# Designing a minibinder for GABA(A) receptor-associated protein b

The target is GABA(A) receptor-associated protein b.

Target sequence: MKFLYKEEHPFEKRRSEGEKIRKKYPDRVPVIVEKAPKARIGDLDKKKYLVPSDLTVGQFYFLIRKRIHLRAEDALFFFVNNVIPPTSATMGLLYQEHHEEDFFLYIAYSDESVYGGTLREM

Starting binder: MKKVILNGIEVEIFYEDDEEWIAINKKALNDAMLNDEEAVESMISQFEHMLNDVLESEEKDIERIELLLDYLSYLVKFLEKYVKKRLQ

In silico complex, binder last:
């Protein structure tokens, strides 16, 4: 998956920051949220989140819907490593299974149920 | 950390190495979901459509079916709470 955050921040700086935050807040996890490439959905003005480990994916999903101002009929999908995560899982479990070596969990969002609908537009 | 309201949800904002972070409050978010039945119903409708699509495919992705059922089961619990509020 492609994230602007990784292009804008060198790995060592991301790793140092992620490690520091995890040590300072051991009951929370650092998450980067970005719009999937070419997704036709509202932008998210803030991408860095510190999330309680016991928050469900469903609760986080609700937050992001609100922050991008989706209408009731608008679709929203999350992707972690190109897979839609379970809403019943905790963010801590998702982090444990999918965090990167920089200690961040990366989540993309889209209006389409397949990550990189850009394959049609490539 | 500074408490602010973003989109009707209380969060905390803080800075680390001149970068802004949003710290999420579980109770505030759960309370917001309890007060926004329409958003929860929209999420349910979306996942029902996804489930129907998976069930109509020639290859049955059991893991995806189970995942979508978990989504729906979680969200339906809020519908029960909304009904109970109306019956008070």
């Amino acid at each position: 998956m492609k994230f602007l955050y990784k292009e804008e921040h060198p790995f060592e700086k991301r790793r140092s920051e992620g490690e520091k935050i995890r040590k300072k807040y051991p009951d929370r996890v650092p998450v980067i949220v970005e719009k999937a490439p070419k997704a036709r959905i509202g932008d998210l003005d803030k991408k860095k989140y510190l999330v309680p480990s016991d928050l469900t994916v469903g609760q986080f999903y609700f937050l992001i819907r609100k922050r991008i101002h989706l209408r009731a009929e608008d679709a929203l999908f999350f992707f972690v490593n190109n897979v839609i995560p379970p809403t019943s899982a905790t963010m801590g479990l998702l982090y444990q299974e999918h965090h990167e070596e920089d200690f961040f969990l990366y989540i993309a969002y889209s209006d389409e149920s397949v990550y990189g609908g850009t394959l049609r537009e490539m | 950390m500074k408490k602010v309201i973003l989109n009707g949800i209380e969060v905390e904002i803080f800075y680390e190495d001149d970068e802004e972070w949003i710290a999420i409050n579980k109770k505030a978010l759960n309370d917001a979901m309890l007060n926004d039945e329409e958003a929860v119903e929209s999420m349910i409708s979306q996942f029902e459509h996804m489930l129907n699509d998976v069930l109509e495919s020639e290859e049955k992705d059991i893991e995806r079916i189970e995942l979508l059922l978990d989504y729906l089961s979680y969200l339906v619990k809020f519908l029960e709470k909304y009904v109970k509020k109306r019956l008070q």

Every structure and outcome here is a computed prediction, with nothing measured in the lab.

## The first helix and the paired strand

What does K26L+L29I+S42T do to the starting binder? Its K26 forms a salt bridge with target D54, L29 rests on target L55, Q59, F62 and L63, and S42 hydrogen-bonds to target R65 and A72.

Prediction: Affinity is essentially unchanged, so the starting design remains the parent. The salt bridge and hydrogen bonds disappear and I29 leaves target F62, suggesting that these contacts are individually dispensable.

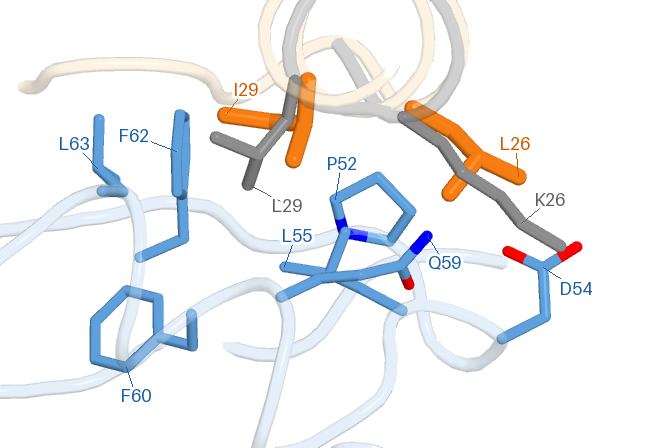
L29I and K26L near target D54, L55 and F62, with old side chains gray, new ones orange and target residues blue. Dashes in these pictures mark polar contacts in a single prediction; the text follows the consensus of the predictions, so the two can differ.

How does D17N+I24V fare? Binder D17 pairs with target K20. I24, in the third strand, makes backbone hydrogen bonds with target L50 and packs against target Y49, P52 and L63.

Prediction: The mutant performs like the parent, which stays. N17 gives up the salt bridge. V24 trades target Y49 for V51 but keeps the backbone pairing, so the smaller branched side chain seems adequate.

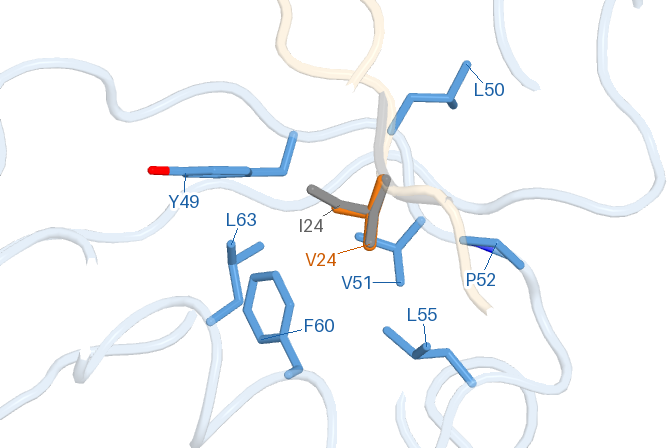
I24V beside target Y49, L50, V51 and L63.

What about E20W+I24V? The same strand change now accompanies replacement of binder E20, which forms a salt bridge with target K46.

Prediction: Again there is no appreciable difference in silico. W20 still lies against target K46, and packing along the lysine may substitute for charge pairing.

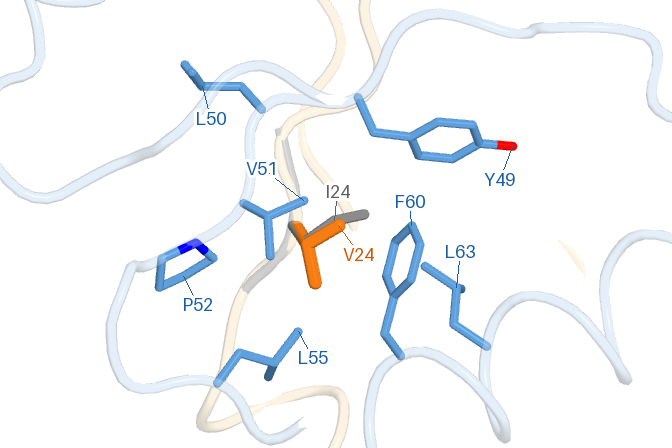
I24V among target V51, P52, L55 and L63.

## The hydrophobic patches and their rims

What follows from L6V+F14L+E16G? Binder L6 grazes target R67, F14 covers target I21, Y25 and L50, and E16 packs on target K20 and I21 while pairing with K24.

Prediction: Predicted affinity decreases. L14 reaches only target Y25, and G16 loses its packing and salt bridge. The patch around target I21 is probably left poorly covered, although glycine could also weaken the binder's strand.

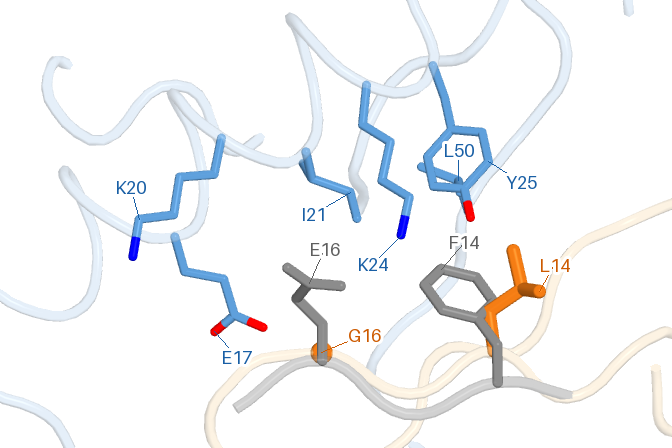
F14L and E16G facing target K20, I21, K24 and Y25.

How does I22Q+S42K compare? Binder I22 lies on target K46 and Y49, its backbone bonded to target K48 and L50. S42 hydrogen-bonds to target R65 and A72.

Prediction: It is level with the parent and is not kept. Q22 preserves the strand contacts and adds a hydrogen bond to target R67, while K42 hardly meets the target. A neutral polar side chain apparently fits position 22.

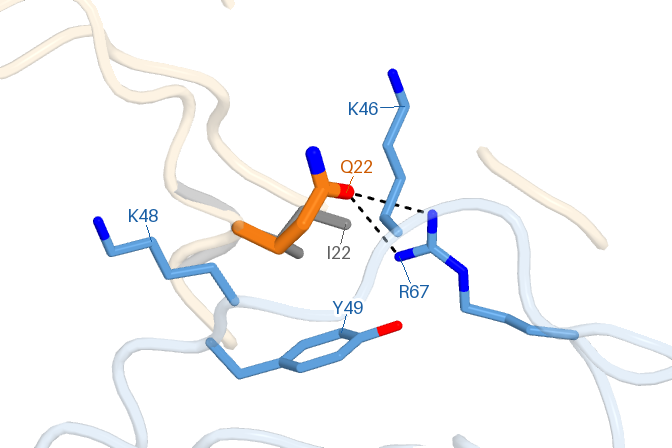
I22Q near target K46, Y49 and R67.

What happens with W21E+I24V+K27E? Binder W21 sits in a pocket of target I21, P30, K48, Y49, L50 and F104, hydrogen-bonding to target E17. I24 pairs with target L50, and K27 has no lasting contact.

Prediction: The mutant is predicted to bind worse. E21 forms a salt bridge with target K48, but vacates the pocket and brings a negative charge near target E17. Since I24V was tolerated earlier, losing the large aromatic ring is the likeliest cause.

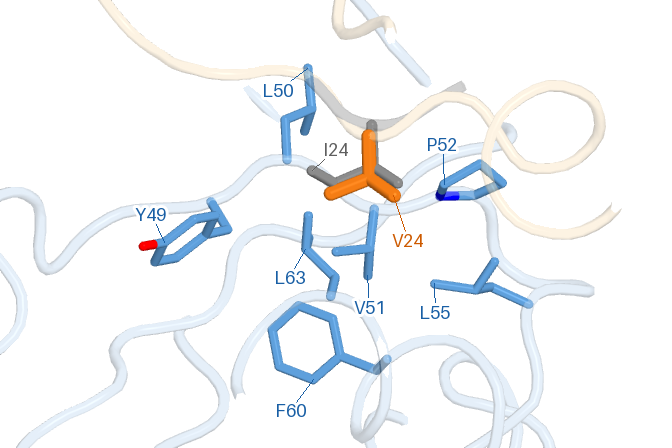
I24V next to target L50, P52 and L63.

What does I9V+E19P+Y74H do? Binder I9 touches target F62, L63 and K66. E19 bonds with target H9 and K48, and Y74, in the third helix, hydrogen-bonds to target T56 and packs on G58.

Prediction: Predicted affinity decreases sharply. V9 only grazes target F62, P19 loses both side-chain bonds, and H74 shifts to target S88. Proline may distort the strand leading into binder W21, but the three effects cannot be separated.

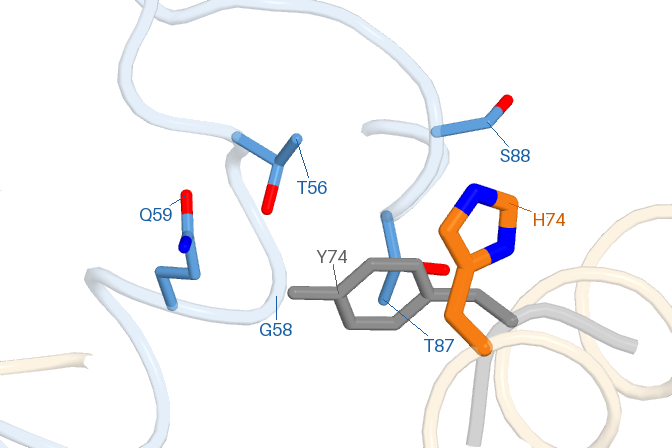
Y74H near target T56, G58 and S88.

## Around the target's K66 and R67

How does N7F+M33R+M43V fare? Binder N7, in a loop, touches target K66 and R67 and hydrogen-bonds to H69. M33 rests on target Q59 and F62, and M43 on target Y61, F62 and R65.

Prediction: It outperforms in silico and becomes the parent. F7 packs against all three of the asparagine's partners, R33 keeps target F62, and V43 withdraws from the interface. Binder N30 gains a hydrogen bond to target Q59. The ring at position 7 may help, though no change is tested alone.

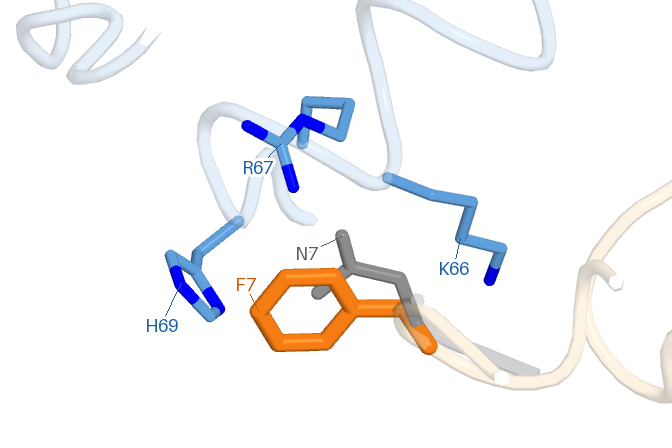
N7F beside target K66, R67 and H69.

What comes of F7I+L67F? Binder F7 spans target K66, R67 and H69, while L67 touches target I84.

Prediction: This mutant underperforms in silico. I7 scarcely reaches target R67, and F67 finds no partner beyond target I84. The lost loop contacts are a plausible reason.

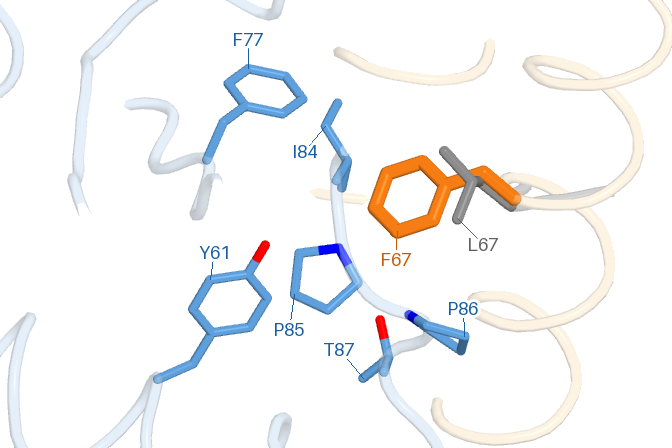
L67F near target F77, I84 and P86.

## The strands and flanking helices

What does F14L+E20Y bring? Binder F14 covers target I21, Y25 and L50, and E20 pairs with target K46.

Prediction: Binding is predicted to be worse. Y20 still packs on target K46, but L14 again holds only target Y25. An aromatic residue at 20 was tolerated before, which points toward the loss of phenylalanine.

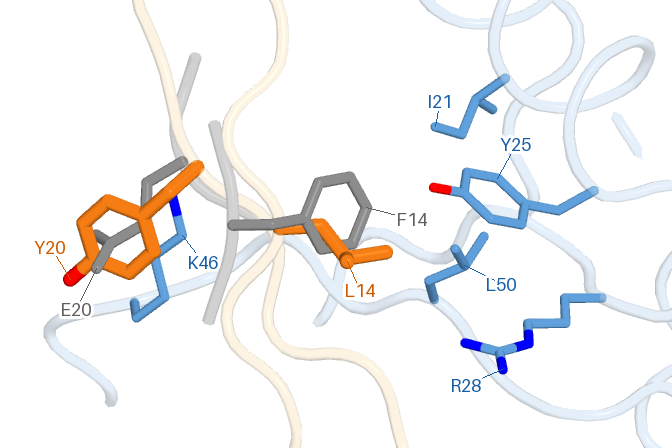
F14L and E20Y with target I21, Y25, K46 and L50.

How does I24M+E41W+H49Y compare? Binder I24 packs on target P52 and L63. In the second helix, E41 touches target A72, and H49 touches target A75 and hydrogen-bonds to the backbone of E73.

Prediction: It underperforms by a wide margin in silico. M24 leaves target P52 and reaches F60, W41 barely meets target A72, and Y49 swaps its hydrogen bond for contact with target F77. The contacts do not readily explain so large a drop.

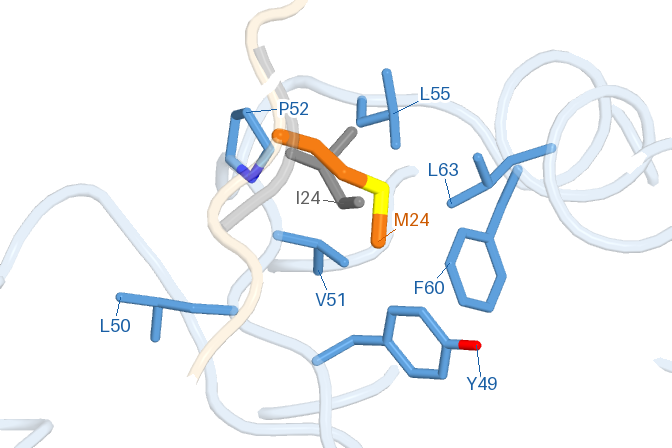
I24M among target Y49, V51, F60 and L63.

What happens with I22E+D53F+Y71R? Binder I22 lies on target K46 and Y49 within the paired strand, D53 hydrogen-bonds to target S113, and Y71 packs on target T87.

Prediction: The mutant is predicted to bind far worse, and its placement on the target is too uncertain to read contacts. Two hydrophobic side chains become charged and a charged one becomes aromatic, and any of these could be responsible.

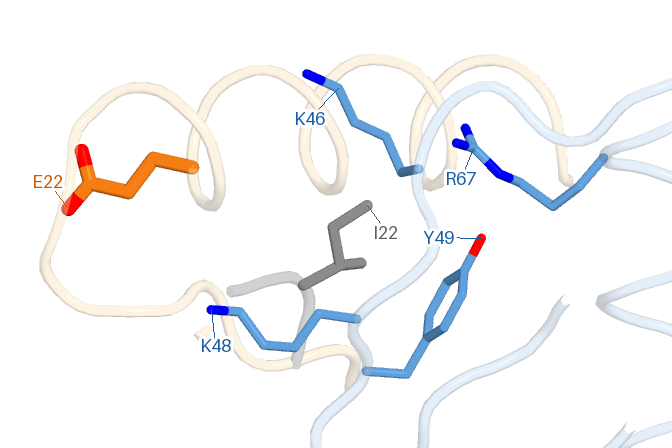
I22E, laid onto the parent's pose, near target K46, Y49 and R67.

What about L6F+K26E? Binder L6 grazes target R67, and K26 packs on target D54 and L55, forming a salt bridge with the aspartate.

Prediction: Predicted affinity decreases. F6 gains packing on target R67, but E26 places a negative charge beside target D54. Leucine was tolerated at 26, so repulsion is a likelier reason than the missing salt bridge.

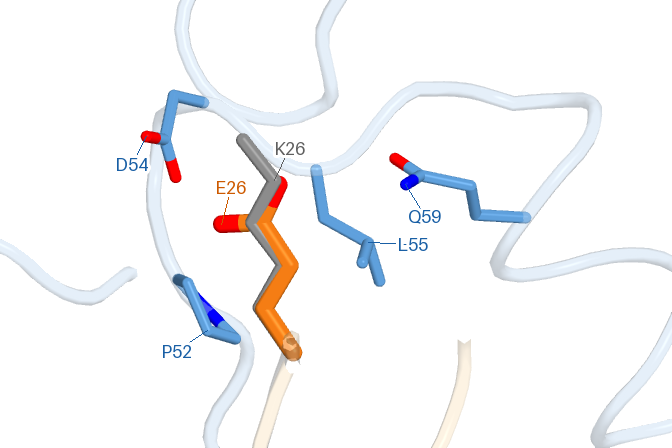
K26E beside target D54 and L55.

How does E20M+E41D+H49Y fare? Binder E20 pairs with target K46, E41 touches target A72, and H49 contacts target E73 and A75.

Prediction: It matches the parent, which is retained. M20 keeps target K46, D41 grazes target A72, and Y49 again reaches target F77. This suggests that I24M or E41W, rather than H49Y, lay behind the earlier drop.

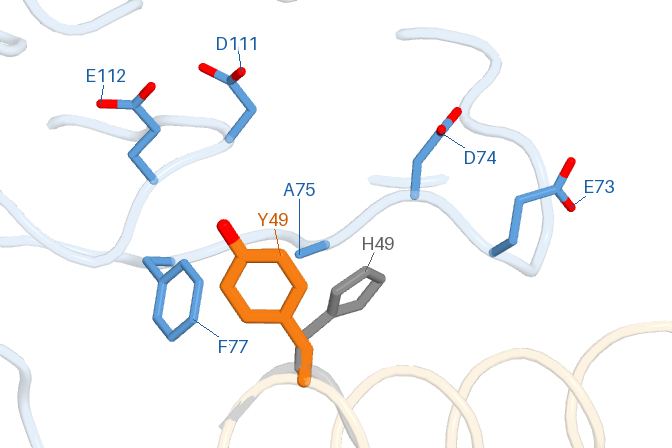
H49Y near target E73, A75 and F77.

## The loops and the surface around Q59

What does F7D+D17N+Y74W do? Binder F7 spans target K66, R67 and H69, D17 pairs with target K20, and Y74 packs on target G58 and T87.

Prediction: Predicted affinity increases, making this the new parent. D7 forms a salt bridge with target R67 and a hydrogen bond to H69, a natural match for this basic patch. W74 keeps the tyrosine's partners, and N17 loses contact. D17N brought no gain earlier, so D7, W74 or both probably account for the improvement.

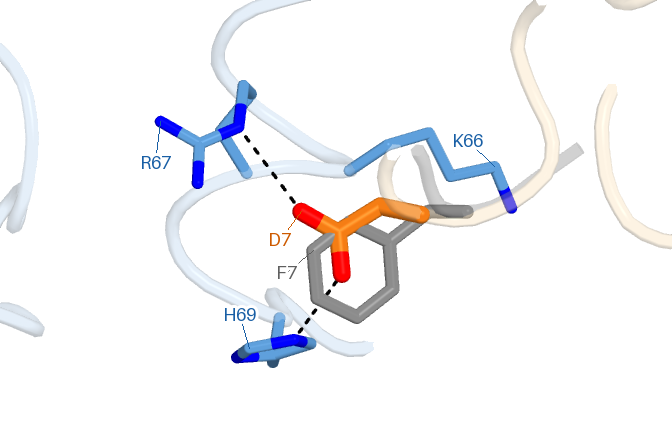
F7D facing target K66, R67 and H69.

What follows from L6R+I24V? Binder L6 now packs on target R67, and I24 on target Y49, P52 and L63.

Prediction: The mutant is predicted to bind worse. V24 keeps the backbone pairing, but R6 sets a positive charge beside target R67, and binder D7 loses its salt bridge there. Charge repulsion is the likely cause.

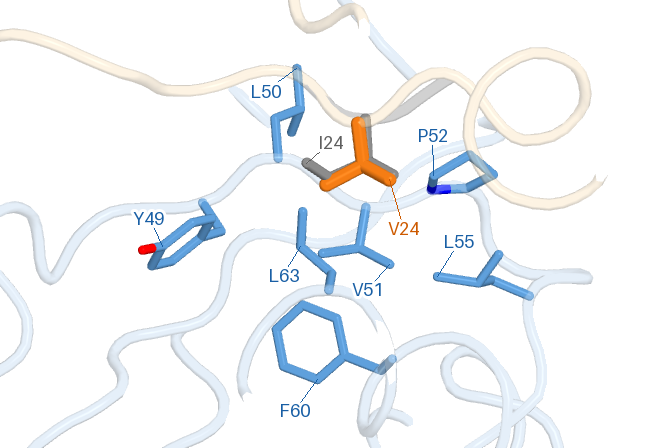
I24V near target L50, V51 and P52.

How does I24V+R33L+E41R compare? Binder I24 pairs with target L50, R33 packs on target Q59 and F62, and E41 touches target A72 near E73.

Prediction: There is a large decrease in predicted affinity. V24 sits as before, L33 keeps only target F62, and R41 loses contact. Binder Q46 and H49 also lose hydrogen bonds to the target's backbone, hinting that the second helix is displaced.

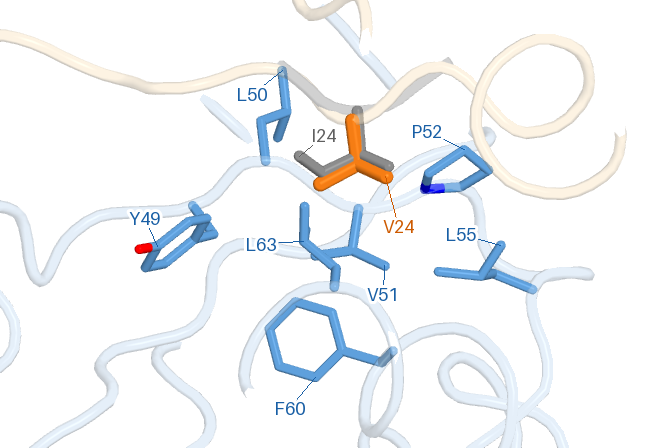
I24V alongside target Y49, P52 and L63.

What comes of N30V+R33M? In the first helix, binder N30 hydrogen-bonds to target Q59, and R33 lies on target Q59 and F62.

Prediction: It outperforms in silico and takes over as the parent. V30 packs on target Q59, while the restored M33 touches both Q59 and F62. Binder W74 also gains a hydrogen bond to target T56. Nonpolar packing appears to suit this surface, though the two changes are not separated.

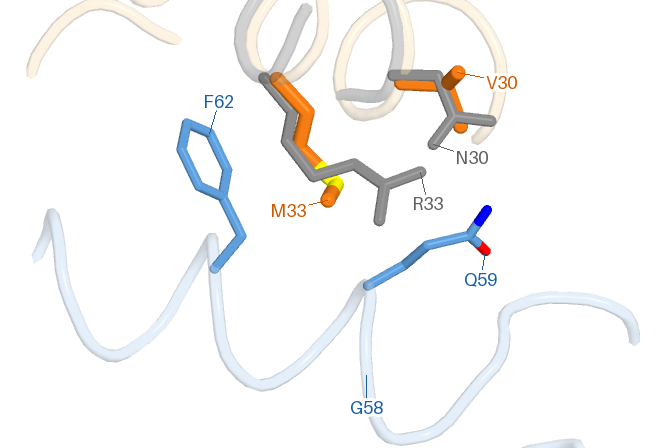
R33M and N30V against target Q59 and F62.

What does I9V+E38S bring? Binder I9 touches target F62, L63 and K66, while E38 grazes target A72.

Prediction: Affinity stays about level, and the parent stands. V9 retains only target L63, and S38 remains peripheral. Valine's tolerance here suggests that E19P or Y74H drove the earlier sharp decrease.

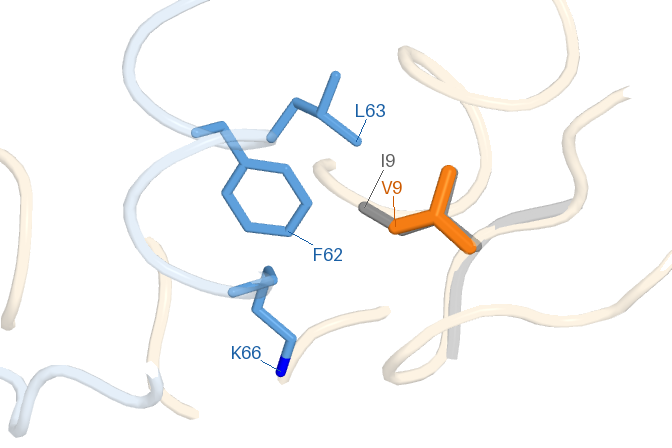
I9V near target F62, L63 and K66.

## What the target wants

The best design carries N7D+D17N+N30V+M43V+Y74W. It is predicted to bind far better than the start, with a confidently modelled interface.

Final binder: MKKVILDGIEVEIFYENDEEWIAINKKALVDAMLNDEEAVESVISQFEHMLNDVLESEEKDIERIELLLDYLSWLVKFLEKYVKKRLQ

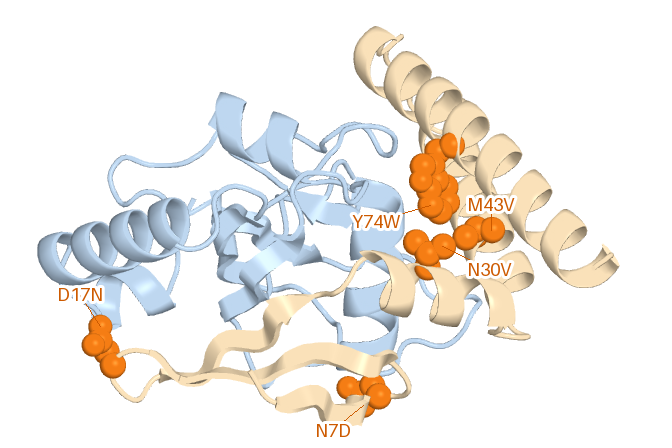
The final complex, with the target pale blue, the binder pale orange and side chains that differ from the start as orange spheres.

The predictions favor a binder strand whose positions 22 and 24 pair with the backbone of target K48 and L50. Beside it, binder W21 fills the pocket near target F104, and F14 covers target I21, Y25 and L50, so both are best kept aromatic. Position 24 accepts isoleucine or valine, 22 accepts isoleucine or glutamine, and 20 is permissive.

Nonpolar binder residues at 9, 29, 30 and 33 suit the surface around target Q59, F62 and L63, and tryptophan at 74 fits over target G58 and T87. Position 7 is favored when it reaches target K66, R67 and H69 together, with aspartate adding a complementary charge.

The predictions argue against a positive charge at binder position 6, a negative one at 26, and shrinking either 14 or 21. Proline at 19, histidine at 74, methionine at 24, leucine at 33, and tryptophan or arginine at 41 also call for caution, as does I22E+D53F+Y71R, although each appears only in a combined mutant.